# Designing a minibinder against a RelE/ParE family toxin

The target, a type II toxin-antitoxin system RelE/ParE family toxin from a Gemmatimonadales bacterium: MARRGTGAANGYAGPPVRALGRGPQPPTERWLAVTVRFRREAVTDVALARDWYDAQSAGLGDAFMDSLEGTVDLIAALPEAFPEIAEGLRRALLGRFPYALYYRLAGGGIDVIACLHTRQSPSRWHGRP

The starting design, a 63-residue minibinder: EIFFLPASLFFKMTRILEKNGKNITLEEFKKIGKKYNPKQEEKDLEEFYNIFMEILEKKKKKK

The two are predicted to dock like this:
Amino acid sequence: MARRGTGAANGYAGPPVRALGRGPQPPTERWLAVTVRFRREAVTDVALARDWYDAQSAGLGDAFMDSLEGTVDLIAALPEAFPEIAEGLRRALLGRFPYALYYRLAGGGIDVIACLHTRQSPSRWHGRP
Amino acid sequence: EIFFLPASLFFKMTRILEKNGKNITLEEFKKIGKKYNPKQEEKDLEEFYNIFMEILEKKKKKK
């Protein structure tokens, strides 16, 4: 019976019983570390778009919100991955819907300043600080 | 003044408005929002509520 002294693999057993970490990390650290915030005008933009899609077909407003939330998650994870279209202003397309989120990196967070149909005039977000 | 609404709160509270429609009062809405984010200013929650409710009211008047 040859088995002793040579079978040890690190991480082979479960974690040590007494090696519980000191205090848990805050859950959802990503949520707290990178704050994506909606400006009033962007909230209105989203509310109007959602209402319009929901009027077209039941559940389509929910699908729009799901796509929007997914895009916001990507912005939060990769704030500089989306194209800068003007000084400090970035645009992220929703992918499933012909809408784009317009956002700025500000004060250690991310401000969503508009959510507009991709065929709407750019002037709709001009003048938003 | 800059309206400030964290995205996670926005999505959670939008679902509440969708589920409850006109059956949720402003005060009930604010209580739920503060439960999710105790630091949220009530004025921001009030504006959020009013934006959605105004859209619902305009929809009812649309012919």
């Amino acid at each position: 019976m040859a088995r002793r002294g040579t079978g040890a693999a690190n991480g082979y057993a479960g974690p040590p019983v007494r090696a519980l970490g000191r205090g848990p990390q805050p859950p959802t650290e990503r949520w707290l570390a990178v704050t994506v915030r909606f400006r009033r005008e962007a909230v209105t933009d989203v509310a109007l778009a959602r209402d319009w899609y929901d009027a077209q077909s039941a559940g389509l407003g929910d699908a729009f919100m799901d796509s929007l939330e997914g895009t916001v998650d990507l912005i939060a994870a990769l704030p500089e991955a989306f194209p800068e279209i003007a000084e400090g202003l970035r645009r992220a397309l929703l992918g499933r819907f012909p809408y784009a989120l317009y956002y700025r990196l500000a004060g250690g967070g991310i401000d969503v300043i508009a959510c507009l149909h991709t065929r709407q005039s750019p002037s709709r977000w001009h003048g938003r600080p | 003044e800059i309206f400030f609404l964290p995205a996670s709160l926005f999505f959670k509270m939008t679902r509440i408005l969708e589920k409850n429609g006109k059956n949720i009062t402003l005060e009930e809405f604010k209580k739920i929002g503060k439960k999710y984010n105790p630091k949220q200013e009530e004025k921001d929650l009030e504006e959020f509520y009013n934006i959605f409710m105004e859209i619902l009211e305009k929809k009812k008047k649309k012919k």

The site combines a target strand, T35 to F38, with two helical stretches, R40 to A55 and D62 to V72. The binder's N-terminal loop runs along the strand, its helix 1 covers a hydrophobic patch around target F38 and M65, and its helix 3 follows the target from R40 to D51.

All structures and outcomes here are computed predictions, with no experiment behind them. Each variant is built on and compared with the template, meaning the best design so far.

## The strand and the hydrophobic patch

What happens when the binder takes F4R in its loop and I55L in helix 3? The prediction is about level, and the template stays. Binder F4 rests against target R37. Arginine keeps that contact and adds a salt bridge to target D111, but brings positive charge close to target R37 and R39. Leucine at 55 still meets target A47 and L48 while losing D51. These effects may cancel.

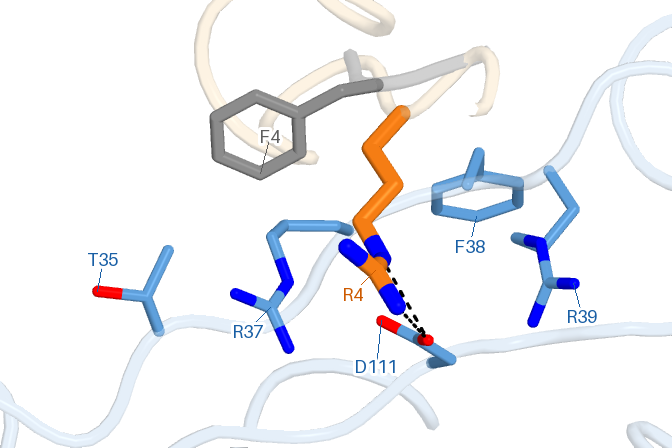
F4R among target R37, R39 and D111, with the old side chain gray, the new one orange and target residues blue. These views use one predicted model apiece and draw its polar contacts as dashes; the text follows the consensus of the predictions, so the two can differ.

How does helix 1 respond to F11R with T14I? This variant comes out far behind in the prediction. Binder F11 normally lies among target F38, M65, L68, E69 and V72, while binder T14 touches M65. Now the binder cannot be placed reliably. A charge in that largely hydrophobic patch is a plausible cause, although the two replacements are not separated.

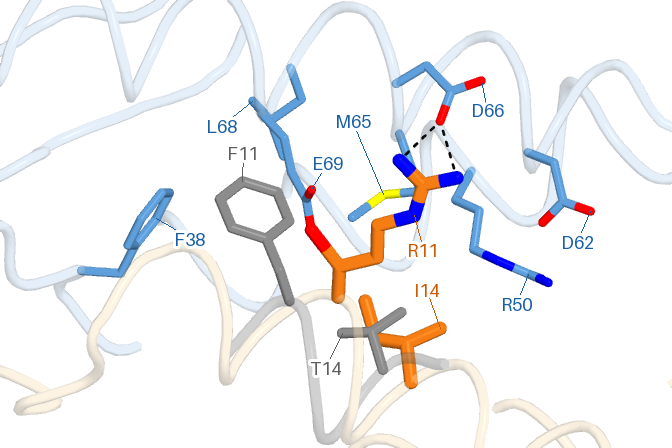
F11R and T14I with target F38, M65, L68 and E69.

## Along helix 3

Does I51L, an exchange between isomers, make a difference? It gives a predicted loss. Leucine touches target V43 and T44 just as isoleucine does. In the loop, binder F3 loses target R39 and binder F4 gains target D111. The local contacts do not explain the result, though isoleucine's branching may fit this surface more closely.

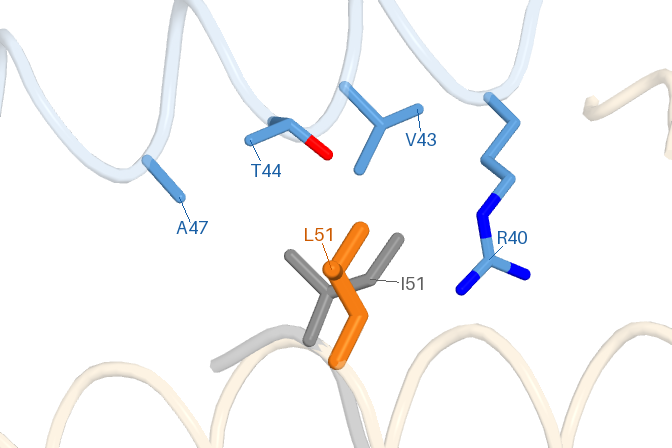
I51L beside target R40, V43, T44 and A47.

What about reversing a charge with E47R? The variant is expected to be a weaker binder. Binder E47 lies against target R40 and forms a salt bridge with it, whereas arginine finds no lasting partner. The loop also adjusts, with binder F3 gaining a backbone hydrogen bond to target R40, but this apparently cannot make up for the missing charge pair.

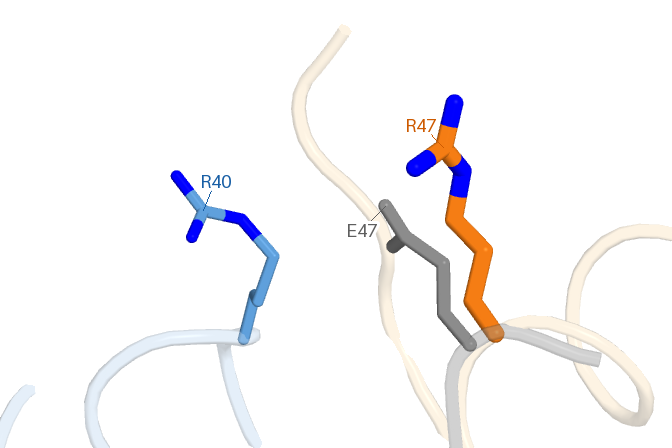
E47R and target R40.

Where do I2Q in the loop and F48W in helix 3 leave the design? They put it behind in the prediction. Binder I2 leans on target R39, while glutamine only grazes R39 and R40. Tryptophan keeps the contact with target V43, but binder F3 loses that residue and binder F52 loses target A47. The larger ring may crowd its neighbours, though either replacement could be responsible.

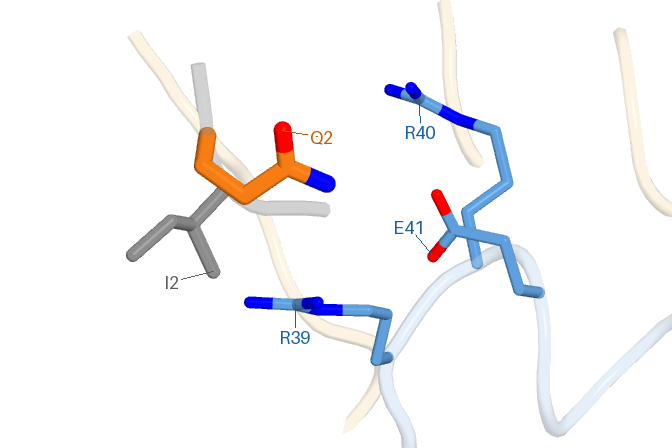
I2Q near target R39, R40 and E41.

## The loop junction and the helical faces

What follows from L5V and A7M, where the loop enters helix 1? The result is a large predicted loss. Both positions keep their backbone hydrogen bonds, 5 to target F38 and 7 to target V36. Alanine at 7, however, nestles against target V36 and F38, whereas methionine gives up F38 and reaches V72. A long side chain may fit poorly here, and the shorter valine may also contribute.

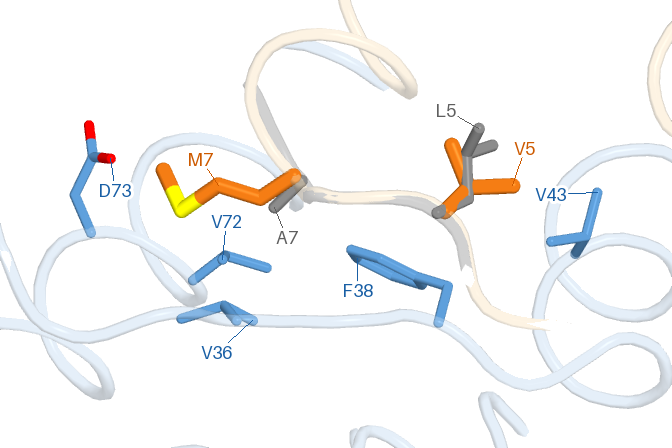
A7M and L5V with target V36, F38, V43 and V72.

And if A7V is paired with I51W? The design falls far behind in the prediction, with no dependable bound arrangement. In the template, binder A7 sits against target V36 and F38, and binder I51 against target V43 and T44. Both replacements add bulk where the chains already meet, so crowding at either place could explain it.

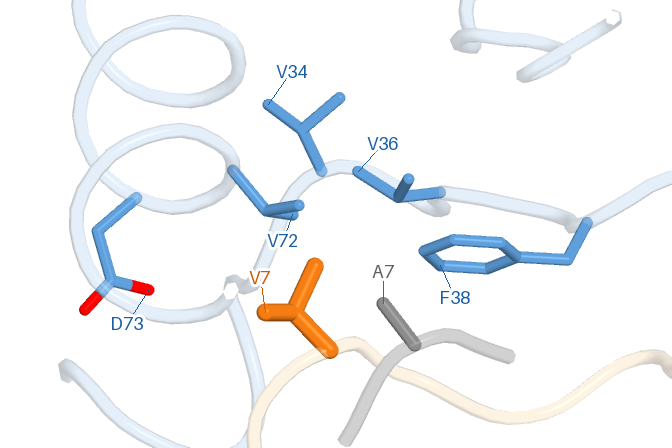
A7V among target V34, V36, F38 and V72.

How does the small, polar replacement I51S fare? Weaker binding is predicted. Serine holds neither of isoleucine's contacts with target V43 and T44, although binder F4 picks up target D111 elsewhere. Taken with the leucine variant, this suggests that position 51 needs both hydrophobic surface and a particular shape.

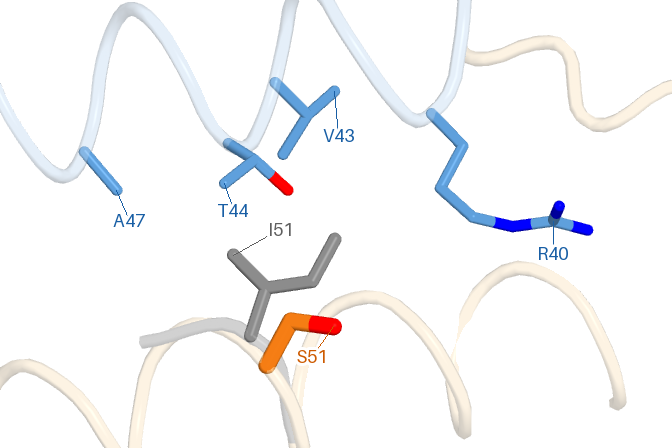
I51S beside target R40, V43, T44 and A47.

What does L5E do to the loop? It brings a large predicted loss. The backbone hydrogen bond to target F38 disappears, and glutamate lies against target T35 and R37 instead. Binder F3 leaves target R40 and V43, binder F4 leaves target R37, and binder E1 pairs with target R39. The loop seems to slip along the strand, perhaps to keep the new charge out of nonpolar surroundings.

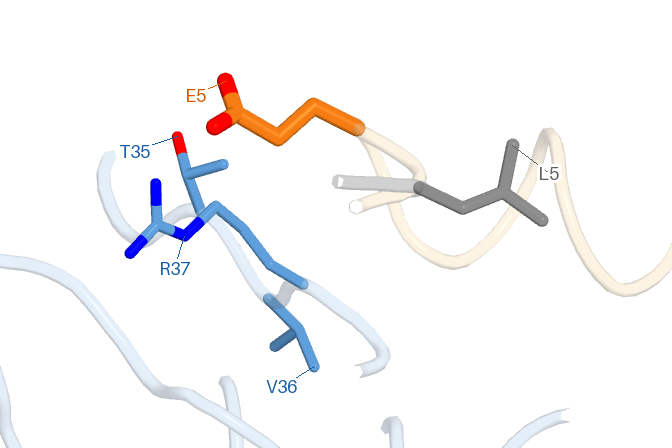
L5E with target T35, V36 and R37, the old binder laid onto the new pose.

What if F4W enlarges one ring while F11N removes another? This variant is expected to be a much weaker binder, and its position on the target is uncertain. Binder F4 originally touches target R37, while binder F11 spans the patch from target F38 to V72. A small polar amide probably cannot cover that patch, though the tryptophan's share is unknown.

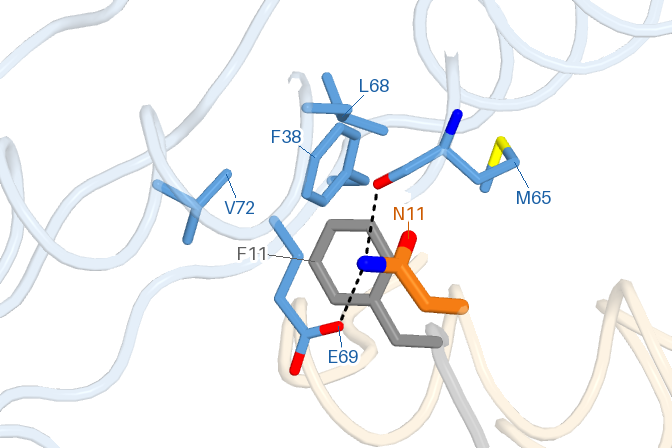
F11N among target F38, M65, L68, E69 and V72.

How do L5M and S8I work out together? They come out behind in the prediction. Methionine preserves the backbone bond to target F38, and isoleucine reaches target W31, where serine has no stable partner. Meanwhile binder F3 loses target V43 and binder F11 loses target F38. The new contact at the edge may come at the expense of central packing.

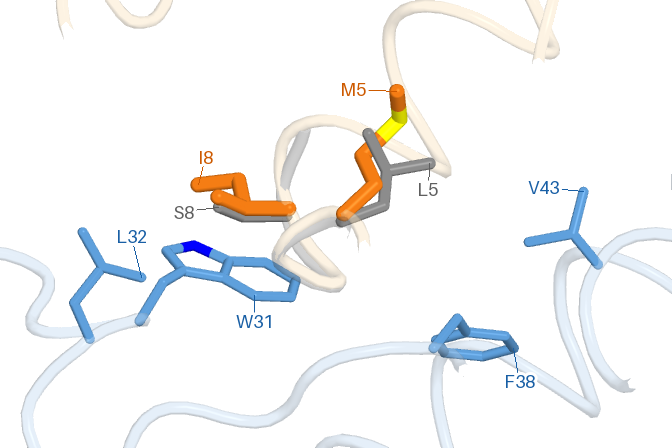
L5M and S8I with target W31, L32, F38 and V43.

What comes of A7P with E47L? The predicted loss is large, and no trustworthy complex emerges. Binder A7 makes a backbone hydrogen bond with target V36, and proline has no amide hydrogen to donate. Leucine, for its part, cannot reproduce the salt bridge from binder E47 to target R40. Either change could matter.

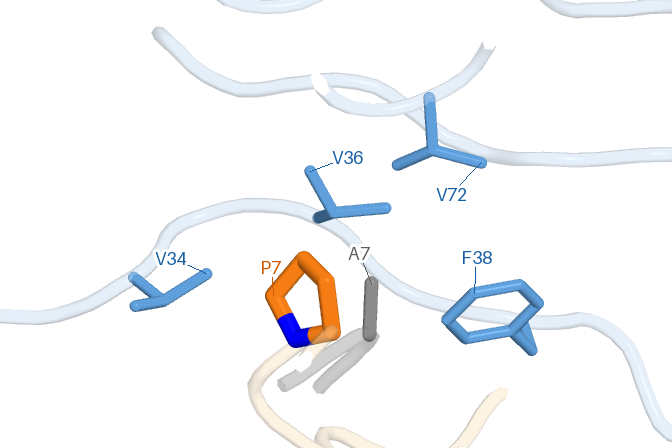
A7P near target V34, V36, F38 and V72.

## The loop and the charged rim

What happens when I2Y accompanies L5E? The pair lands far behind in the prediction. In the template these positions touch target R39 and bond to the backbone of target F38, but the variant settles into no reliable placement. Since L5E alone gives a large predicted loss, it is the likelier cause, and tyrosine does not rescue it.

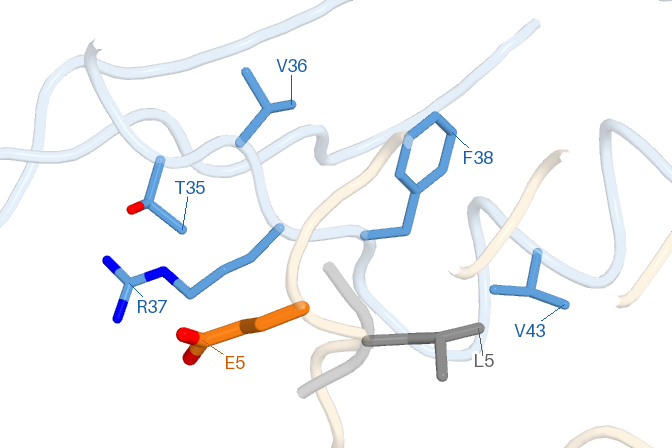
L5E alongside target T35, R37, F38 and V43.

And L5I, at the same loop position? It comes out ahead in the prediction and becomes the new template. Isoleucine keeps leucine's backbone hydrogen bond to target F38, so the contacts offer no explanation. One possibility is that a β-branched side chain favours the extended backbone needed for strand pairing while preserving leucine's hydrophobic bulk. Valine is also β-branched, but it is smaller and appears only alongside A7M.

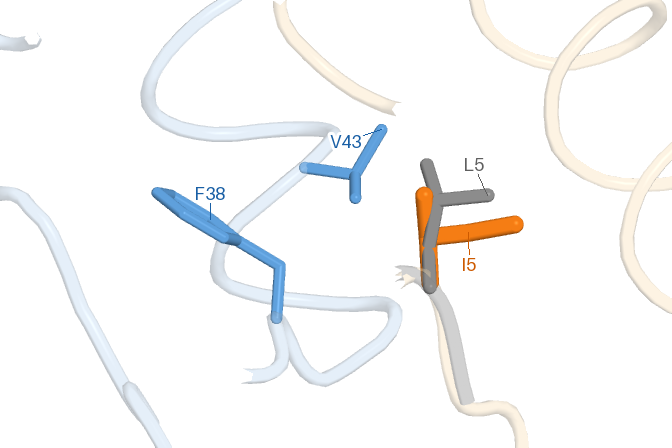
L5I beside target F38 and V43.

How does this template take two aspartates, F3D and E47D? Much weaker binding is expected. The ring of binder F3 lies across target R39, R40 and V43, whereas aspartate pairs with target R37 instead. Binder D47 retains the salt bridge to target R40 without glutamate's additional packing, and binder I51 loses target V43. Charge pairs seem a poor substitute for the lost nonpolar contact.

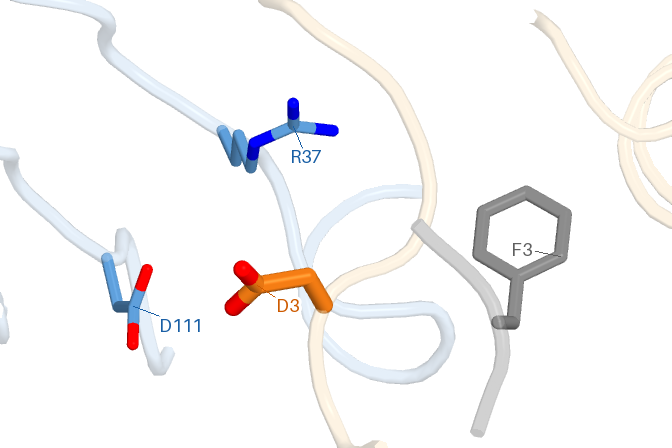
F3D with target R37 and D111, the old binder laid onto the new pose.

Does the sign of the charge matter in R15E, on helix 1? Reversing it produces a predicted loss. Binder R15 forms salt bridges with target D66 and E69, while glutamate holds on to nothing. Binder S8 gains a contact with target W31, but the simplest reading is that this acidic edge of the target prefers a positive partner.

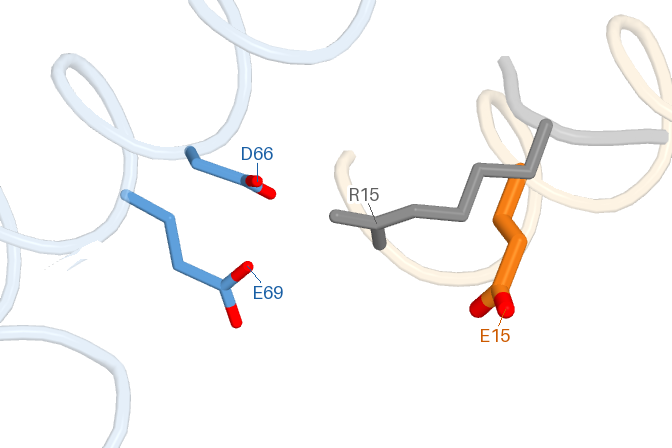
R15E with target D66 and E69.

## Around target F38

What is the effect of the adjacent replacements F4I and I5R? They leave the design far behind in the prediction. The backbone bond to target F38 passes from binder position 5 to position 4, which previously lay against target R37 and R39. Arginine moves to target T35 and R37, and binder F10 loses target M65. The resemblance to L5E suggests that either charge at position 5 pushes the loop out of register.

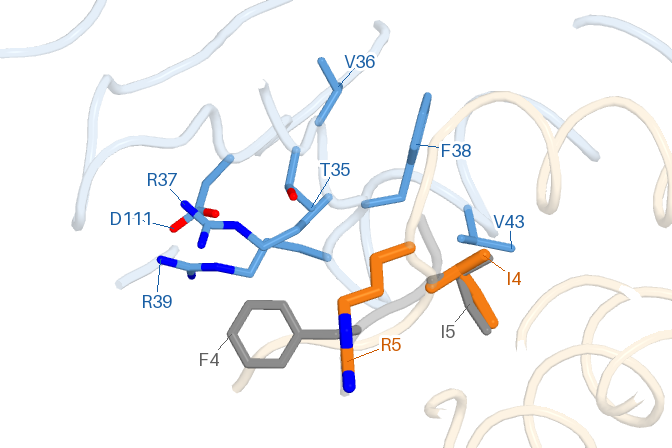
F4I and I5R along target T35, R37, F38 and R39.

What about I2E with P6F, also in the loop? This is a predicted gain, and both replacements join L5I in the template. Proline only brushes target V36 and R37, whereas phenylalanine settles against T35 and R37. Glutamate at 2 has less contact with target R39 than isoleucine does, but binder F3 gains a backbone hydrogen bond to that arginine. Fuller coverage of the strand may help, though neither replacement is tested alone.

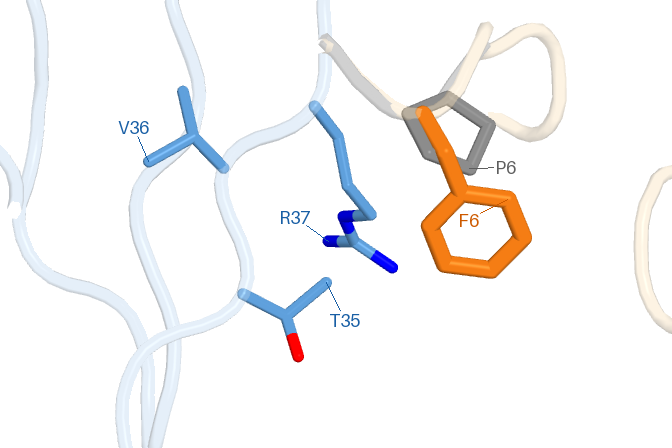
P6F beside target T35, V36 and R37.

Does F10L, trading a ring for an aliphatic chain, change the outcome? The prediction is essentially unchanged, so the template keeps F10. Leucine holds target F38 and V43 but gives up V46 and M65. Binder I5 gains target V43, while binder F11 loses target F38 and binder F3 loses its hydrogen bond to target R39. Some repacking may compensate for the smaller side chain.

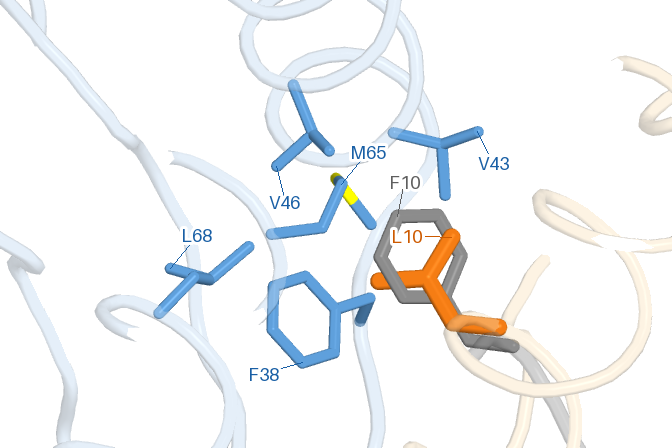
F10L among target F38, V43, V46 and M65.

## The whole interface

The best design carries I2E, L5I and P6F, and comes out far ahead of the starting design in the prediction.

Its sequence: EEFFIFASLFFKMTRILEKNGKNITLEEFKKIGKKYNPKQEEKDLEEFYNIFMEILEKKKKKK

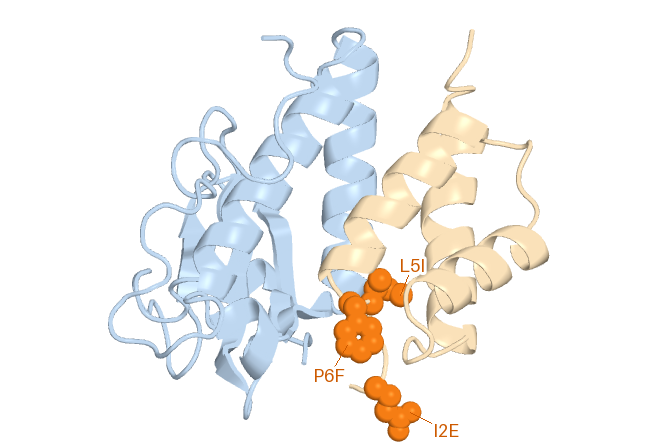
The final complex, with the target pale blue, the binder pale orange and side chains that differ from the start as orange spheres.

So what does this target want? The predictions favour a binder that pairs with its strand, through backbone bonds from binder positions 5 and 7 to target F38 and V36. Isoleucine does best among the residues tried at 5, and alanine appears to suit 7, although its alternatives all come with a second replacement. Phenylalanines at 3 and 6 cover the neighbouring target arginines.

On the binder's helices, the favoured pattern is a large hydrophobic ring at 11 for the patch around target M65, phenylalanine or leucine at 10, and isoleucine at 51 against target V43 and T44. Complementary charges border this core, with binder R15 facing target D66 and E69, and binder E47 facing target R40.

The predictions argue against a charge at binder position 5, reversed charges at 15 or 47, and serine or even leucine at 51. Less directly, they warn against bulk or proline at 7 and polar residues at 3 or 11. New peripheral contacts appear to be worth little when the strand pairing or the hydrophobic centre gives way.